Engineer: The binder covers one side of the major sperm protein from Trichuris, from a patch of neighbouring strands across to a short helix and the loops nearby. These are the sequences.

Target: MTTPLEPLDVTPTELTYENDYSMNQLRKLILSNPSKDMFVVFKIKLSHRDLYQVTPSMGLISPAGKMTVDIVLRPFNWTANAAEKNRILIQALNVEEKPADLKEVFDQGQMPLDLKINVTLPPPAGN

Starting binder, an 82-residue minibinder: DDPFDRTPEEEVAYILRRFEKAIRYARKKLGEAPPSRLAKLRRKFRRQLEDLYDRLAEVTGGGGAPELLRRMRRQIEEVLSQ

Backbone model:
């Protein structure tokens, strides 16, 4: 009858960091569960895992709930190569009841929603 | 494989791995469920398994893997008929 809801809404849909890579930089993702009846289990993967600290990297969102995920970019030696194709993958599944073990939910074969967020790491100032 | 940039061949392999897990899980849950819950579980698992079938058909262009799709259909009907 109605259009099926996706398991998860994420804001923002892109991230850009400041071009000074000498210190930690925090960005936040707001993960929202649009379902009034179901939970969302999510996990987060990173194309350049060693550059970031993600908190939390896996979680459960109650019906109609929200959760903030912190994405900290660590100091690093910027190169065009290191900055290339930085992306965040969020995988999300609906479940009808609160699961005892979040990892087991992803092993049951249900096809997750994949949300990809592009991350821009601009060149540092100066030549 | 790279979950950010899968080739069509890698996407097929990914879907097949998910399908194998889903069949195993459905077989397990249907085998242990009381009779009163079987109809609901079969509907749930049919939706999930057919979603995987449809995604494979889309990635392979419908005509690229007909034997594979027929095999998946047989497995779906087998597991849901128990």
């Amino acid at each position: 009858m109605t259009t099926p809801l996706e398991p998860l809404d994420v804001t923002p849909t892109e991230l850009t960091y400041e071009n000074d890579y000498s210190m930690n930089q925090l960005r936040k993702l707001i993960l929202s569960n649009p379902s009034k009846d179901m939970f969302v289990v999510f996990k987060i993967k990173l194309s350049h895992r060693d550059l970031y600290q993600v908190t939390p990297s896996m979680g459960l969102i109650s019906p109609a709930g929200k959760m903030t995920v912190d994405i900290v970019l660590r100091p690093f030696n910027w190169t065009a190569n290191a900055a290339e194709k930085n992306r965040i993958l969020i995988q999300a599944l609906n479940v009808e009841e609160k699961p005892a073990d979040l990892k087991e939910v992803f092993d049951q074969g249900q096809m997750p929603l994949d949300l990809k967020i592009n991350v821009t790491l601009p060149p540092p100032a100066g030549n | 494989d790279d979950p950010f940039d899968r080739t069509p061949e890698e996407e097929v392999a990914y879907i097949l791995r998910r399908f194998e897990k889903a069949i195993r899980y459905a077989r397990k849950k249907l085998g242990e469920a009381p009779p009163s819950r079987l109809a609901k579980l079969r509907r749930k698992f049919r939706r999930q398994l057919e979603d995987l079938y449809d995604r494979l058909a889309e990635v392979t262009g419908g005509g690229g893997a007909p034997e594979l799709l027929r095999r998946m259909r047989r497995q779906i009907e087998e597991v849901l008929s128990q």

How do they meet?

Analyst: The binder's N-terminal loop lies on the strands, while its first two helices cover the target's stretch from Gln108 to Met111. Structures and outcomes alike come from a prediction model's assessment of the interface, with nothing measured in a lab.

Engineer: The first mutant is Gln48Arg, in the binder's second helix. The glutamine rests against the target's Gln110. What happens?

Analyst: It scores above the starting design and becomes the current lead. Arg48 keeps that packing and hydrogen bonds to the target's Gln108 and Gln110. Its longer reach and extra donors probably suit these amide-bearing residues.

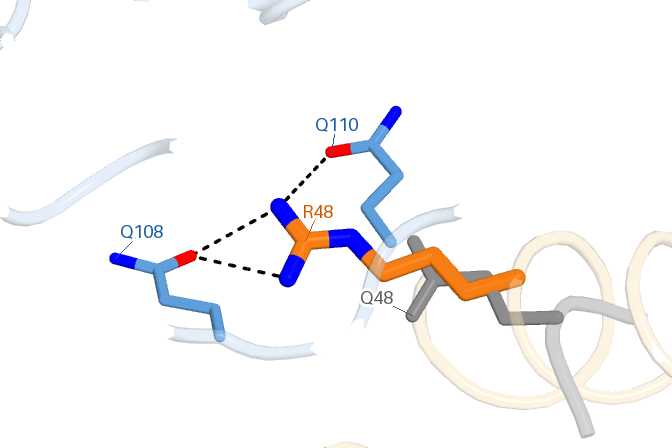
Gln48Arg beside the target's Gln108 and Gln110, with the old side chain gray, the new one orange and target residues blue. Dashes in these pictures mark polar contacts in a single prediction; the text counts only contacts that most of the models share.

Engineer: What about Phe4Tyr? In the binder's loop, Phe4 nestles among the target's Lys45, Leu46, Ser47, Arg87, Ile88 and Leu89, and its backbone hydrogen bonds to Arg87 and Lys116.

Analyst: That is a poorer predicted binder than the current lead. Tyr4 touches only Arg87, Leu89 and Lys116, and the backbone bonds disappear. The hydroxyl may stop the ring from seating fully. New contacts from the binder's Asp2 to Arg87 and Lys44 to Glu96 don't make up for it.

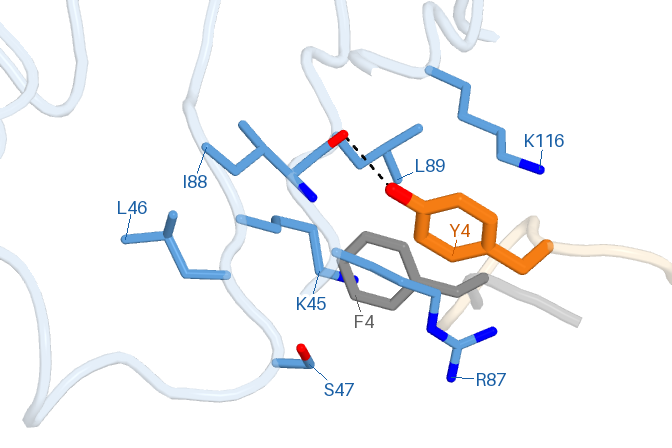
Phe4Tyr among the target's Lys45 to Ser47, Arg87 to Leu89, and Lys116.

Engineer: Take Phe4Tyr + Asp5Gly + Arg18Phe + Tyr25His. Beside Phe4, Asp5 forms a salt bridge with the target's Arg87. In the first helix, Arg18 bonds to the target's backbone at Phe106 and Gln110, and Tyr25 packs and hydrogen bonds with Gln108.

Analyst: This mutant scores far below the current lead. Tyr4 again makes reduced contact and Gly5 has no steady partner. Phe18 lies along the target's Gly109 to Pro112, while His25 and Arg48 both lack their position's earlier hydrogen bond to Gln108. Tyr4 probably contributes, but the remaining cost can't be apportioned.

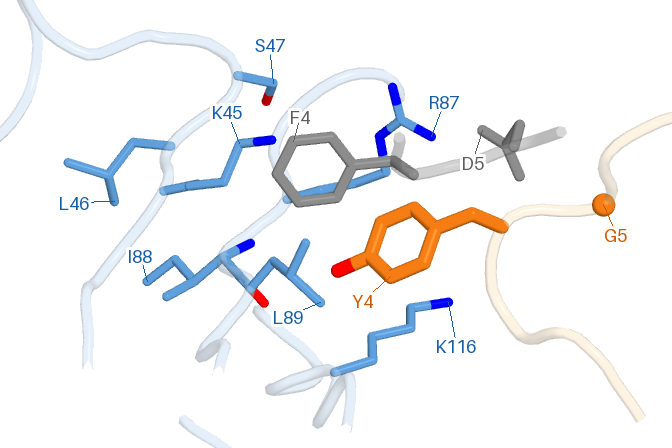
Phe4Tyr and Asp5Gly near the target's Arg87, Leu89 and Lys116.

Engineer: And Ile15Val, where the first helix touches the target's Met111?

Analyst: It scores level with the current lead, so Ile15 stays. Valine still reaches Met111, which suggests that the extra carbon matters little.

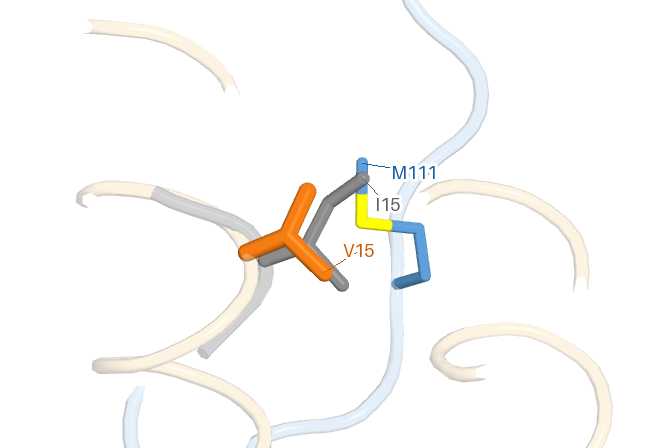
Ile15Val beside the target's Met111.

Engineer: What does Phe4Glu do, replacing the ring that sits between the target's Leu46 and Leu89?

Analyst: It is predicted to diminish binding sharply, and no reliable bound arrangement emerges. Nearby lysines and an arginine might seem to invite an acid, but the site probably needs nonpolar packing, and burying a carboxylate is costly.

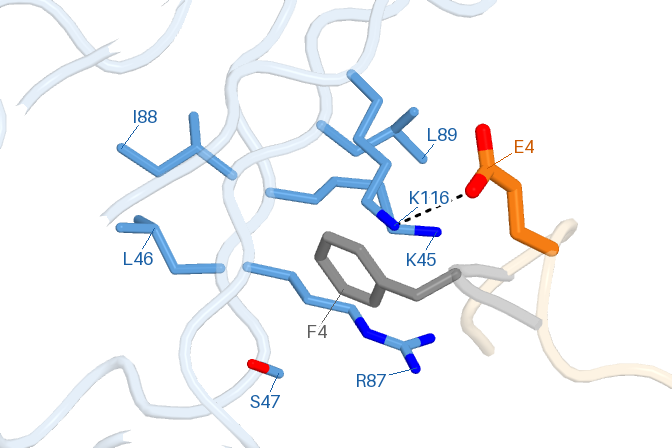
Phe4Glu with the target's Lys45 to Ser47, Arg87 to Leu89, and Lys116.

Engineer: How about Tyr14Trp? That first-helix tyrosine leans on the target's Met111.

Analyst: The mutant scores below the current lead. Trp14 meets the target's Pro112 instead, Arg18 loses its own contact with that proline, and Phe4 loses its backbone bond to Arg87. The larger ring may nudge the binder out of position.

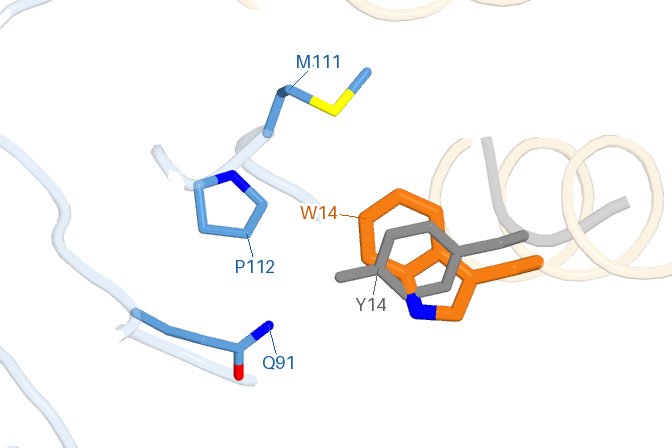
Tyr14Trp near the target's Gln91, Met111 and Pro112.

Engineer: Consider Phe4Ile + Asp5Glu + Lys21Asn + Ala22Leu. Phe4 and Asp5 both engage the target's Arg87. In the first helix, Lys21 grazes the target's Asp107 to Gly109, and Ala22 sits against Gly109.

Analyst: It is a much poorer predicted binder, with a placement too uncertain for reading contacts. Losing the ring could be responsible, as could crowding a leucine against Gly109, but neither is isolated here.

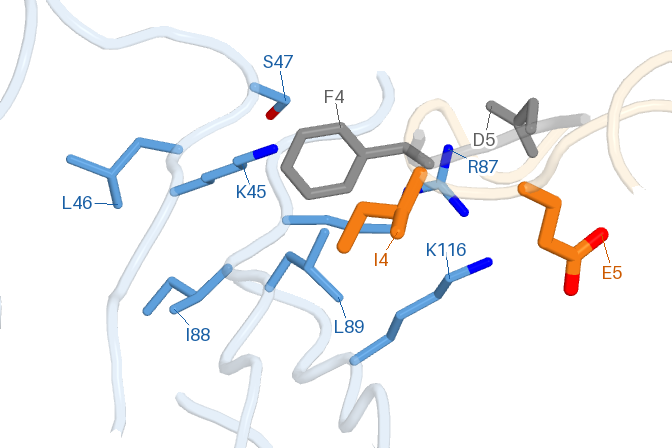
Phe4Ile and Asp5Glu, laid onto the earlier design's pose, near the target's Arg87, Leu89 and Lys116.

Engineer: What about Arg18Leu? The arginine bonds to the target's backbone at Phe106 and Gln110, and touches Gly109 and Pro112.

Analyst: The substitution is predicted to boost binding, and this mutant becomes the current lead. Leu18 gives up those hydrogen bonds and settles against the target's Gly109 and Met111. A compact nonpolar side chain plausibly covers this patch at less cost than a flexible, charged one that must shed water.

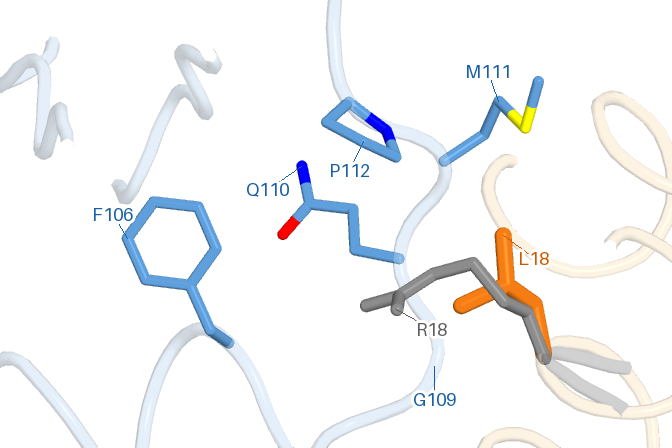
Arg18Leu beside the target's Phe106 and Gly109 to Pro112.

Engineer: And Lys44Ile? This second-helix lysine has no lasting contact with the target.

Analyst: Predicted binding is essentially unchanged, and the current lead stands. Ile44 touches the target's Glu96, the binder's Arg37 and Lys40 pair with Glu97, and Ile15 contacts Met111, while Phe4 loses touch with Lys45. The added contacts bring no net gain.

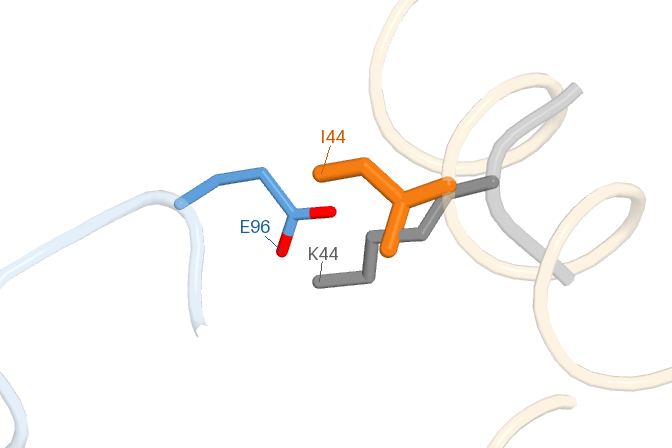
Lys44Ile beside the target's Glu96.

Engineer: Take Phe4Tyr + Tyr14Phe + Lys40Val + Asp51Glu. Phe4 occupies the strand site and Tyr14 meets the target's Met111. From the second helix, Lys40 just brushes Glu96, and Asp51 does the same with Met111.

Analyst: It scores below the current lead. Tyr4 bonds to the backbone of the target's Ser47 but packs less widely, and Phe14 shifts to Pro112. Val40 has no steady contact, and Glu51 remains marginal. The binder's Asp2 pairs with Arg87 and Lys116 as Pro3 and Asp5 lose their contacts. This rearranged loop is a plausible cause, though the substitutions can't be separated.

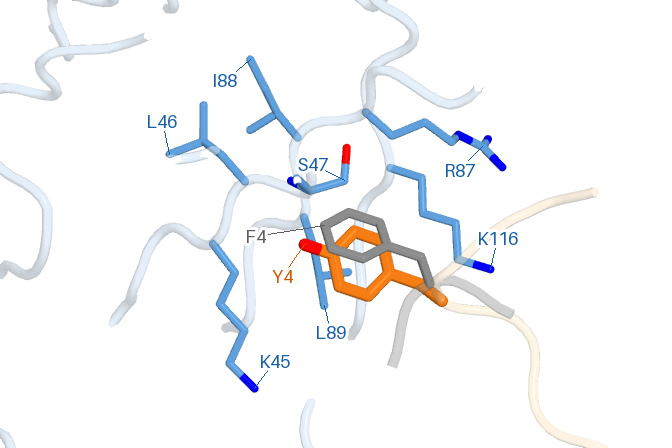
Phe4Tyr near the target's Ser47, Arg87 and Leu89.

Engineer: What about Phe4Leu, at the ring that packs on the strands and bonds through its backbone to the target's Arg87 and Lys116?

Analyst: Leucine makes a poorer predicted binder. It touches Arg87, Leu89 and Lys116 and keeps the backbone bond to Lys116, but no longer reaches Lys45 to Ser47 or Ile88. Being nonpolar seems insufficient without the ring's size and flat shape.

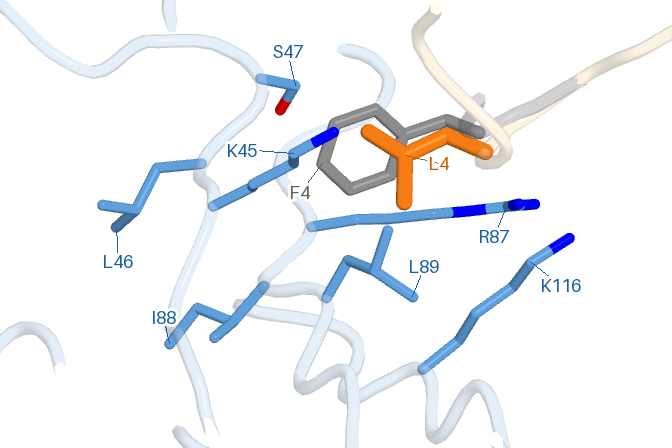
Phe4Leu among the target's Lys45 to Ser47, Arg87 to Leu89, and Lys116.

Engineer: Then Phe4Trp + Leu18Met + Lys21Phe + Arg47Lys. Phe4 is on the strands, Leu18 covers the target's Gly109 and Met111, Lys21 touches Asp107, and the second helix's Arg47 skims Glu96.

Analyst: That scores far below the current lead, and the model finds no trustworthy pose. Tryptophan may be too large for the strand site, but the other substitutions could share the blame.

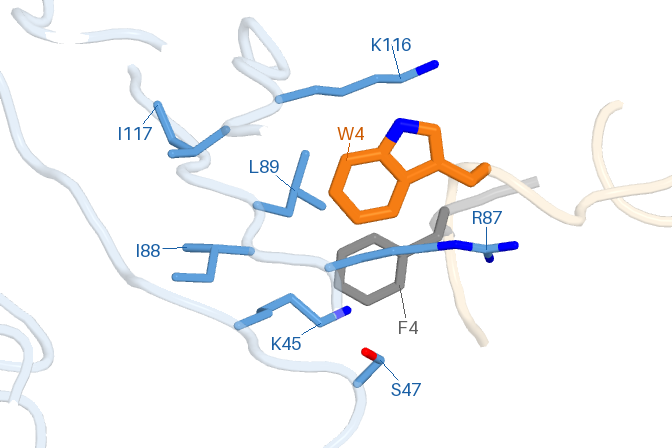
Phe4Trp near the target's Arg87 to Leu89, Lys116 and Ile117.

Engineer: How does Lys44Ile + Asp51Thr + Leu52Ser + Arg55Lys fare? All are in the second helix. Lys44 has no steady partner, Asp51 hardly reaches the target's Met111, and Leu52 and Arg55 pack against it.

Analyst: It is a better predicted binder and becomes the current lead, with all four substitutions carried forward. Thr51 and Lys55 pack against Met111 while Ser52 nearly lets go, and Ile44 meets Glu96. In the first helix, Ile15 contacts Met111, and Lys21 contacts Gln108 and Gly109. Lys44Ile alone is neutral, so reshaping around the methionine may let the helices settle closer, though no single substitution can take the credit.

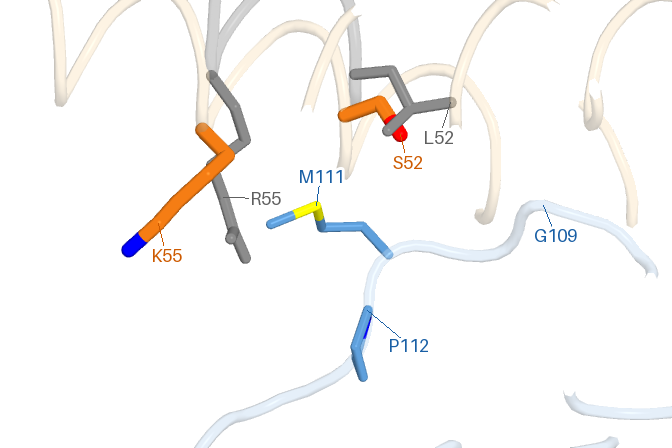
Leu52Ser and Arg55Lys near the target's Gly109, Met111 and Pro112.

Engineer: What about Asp5Pro, at the aspartate that pairs with the target's Arg87?

Analyst: It is predicted to diminish binding. Pro5 makes no steady contact, and neighbouring Phe4 loses its packing on Ser47 and Ile88 and its backbone bond to Arg87. The binder's Arg6 gains a salt bridge with the target's Asp114, but proline's rigid backbone probably distorts the loop.

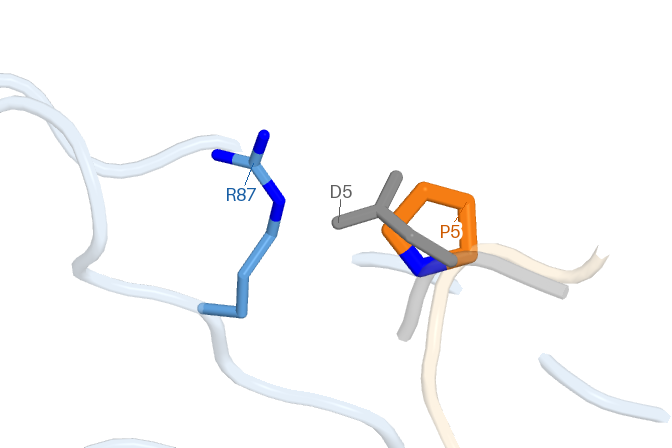
Asp5Pro beside the target's Arg87.

Engineer: Consider Phe4Tyr + Tyr14Phe + Leu18Met + Tyr25Ala. Phe4 fills the strand site, Tyr14 and Leu18 touch the target's Met111, and Tyr25 packs and hydrogen bonds with Gln108.

Analyst: The mutant scores below the current lead. Phe14 and Met18 preserve the old packing, and Ala25 touches Gln108 without the bond. Tyr4 bonds to the backbone of the target's Ile88 but again misses Lys45 to Ser47, and the binder's Ile15, Lys21 and Arg47 lose contacts too. Phe4Tyr is a likely contributor, since it is unfavorable alone.

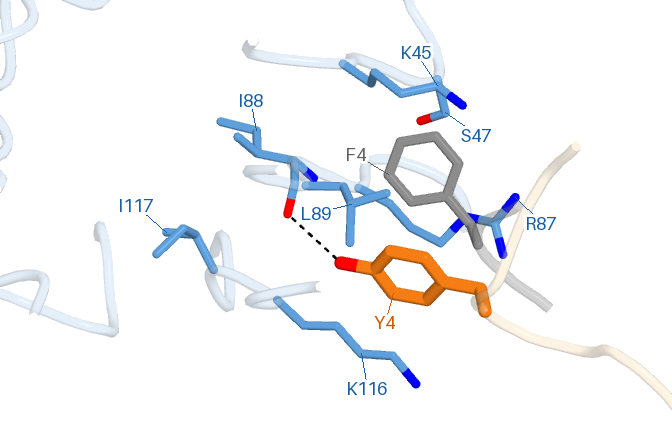
Phe4Tyr near the target's Arg87 to Leu89, Lys116 and Ile117.

Engineer: And Asp5Asn + Ile23Leu + Arg37Glu + Ala57Leu? Asp5 and Arg37 form salt bridges with the target's Arg87 and Glu97, respectively. Ile23 and Ala57, in the helices, have no steady target contact.

Analyst: It scores about even with the current lead, which stays. Asn5 only grazes Arg87, Glu37 and both leucines make no steady contact, and the binder's Lys40 stops packing on Glu97. Both salt bridges look dispensable, unless effects cancel. That also suggests proline's cost at position 5 comes from loop shape more than lost charge.

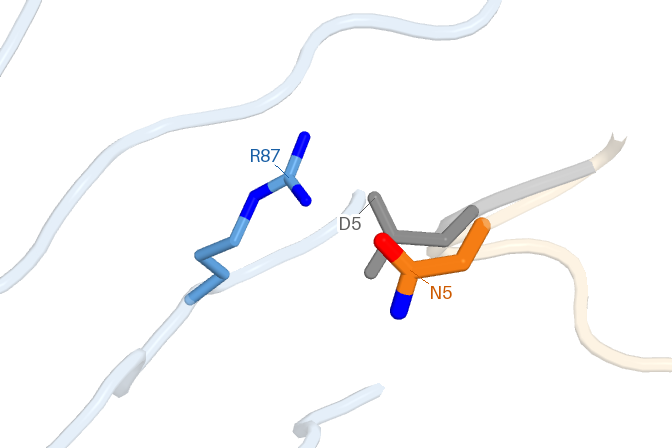
Asp5Asn beside the target's Arg87.

Engineer: What about Tyr25His alone? The tyrosine both packs and hydrogen bonds with the target's Gln108.

Analyst: Predicted binding holds about steady, and Tyr25 is retained. His25 keeps the packing without the bond, so that bond seems to add little.

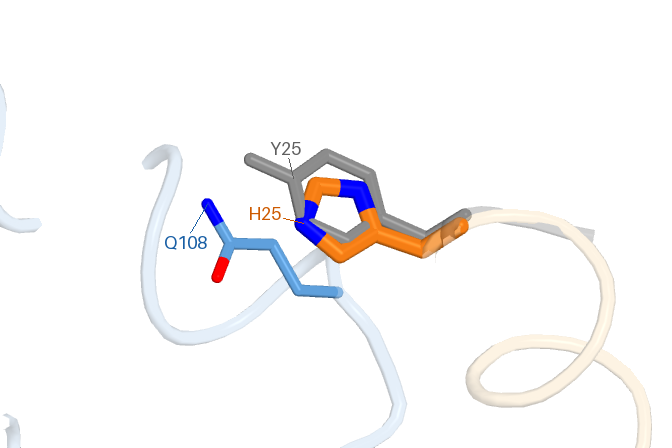
Tyr25His beside the target's Gln108.

Engineer: Which design comes out best overall?

Analyst: The one carrying Arg18Leu + Lys44Ile + Gln48Arg + Asp51Thr + Leu52Ser + Arg55Lys. It scores far above the starting design, with a confidently predicted interface.

Final sequence: DDPFDRTPEEEVAYILRLFEKAIRYARKKLGEAPPSRLAKLRRIFRRRLETSYDKLAEVTGGGGAPELLRRMRRQIEEVLSQ

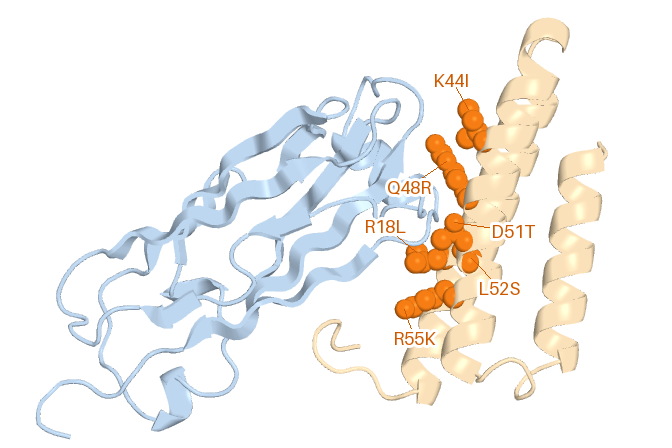
The whole final complex, with the target pale blue, the binder pale orange and the side chains that differ from the start as orange spheres.

Engineer: So what does this target want from a binder?

Analyst: The predictions favor phenylalanine at binder position 4, in a loop whose backbone can bond to the target's Arg87 and Lys116. They also favor close packing around the target's Gly109 and Met111, from Leu18, Tyr14 and an isoleucine or valine at 15, with Thr51, Ser52 and Lys55 supported only as part of a combined change. At 48 they favor arginine, which in the final model bonds to the target's Gln108 and Gln110 and pairs with Glu96.

Position 25 accepts tyrosine or histidine, and the salt bridges from 5 and 37 appear optional. The substitutions to avoid, by these predictions, are tyrosine, leucine and especially glutamate at 4, proline at 5, and tryptophan at 14.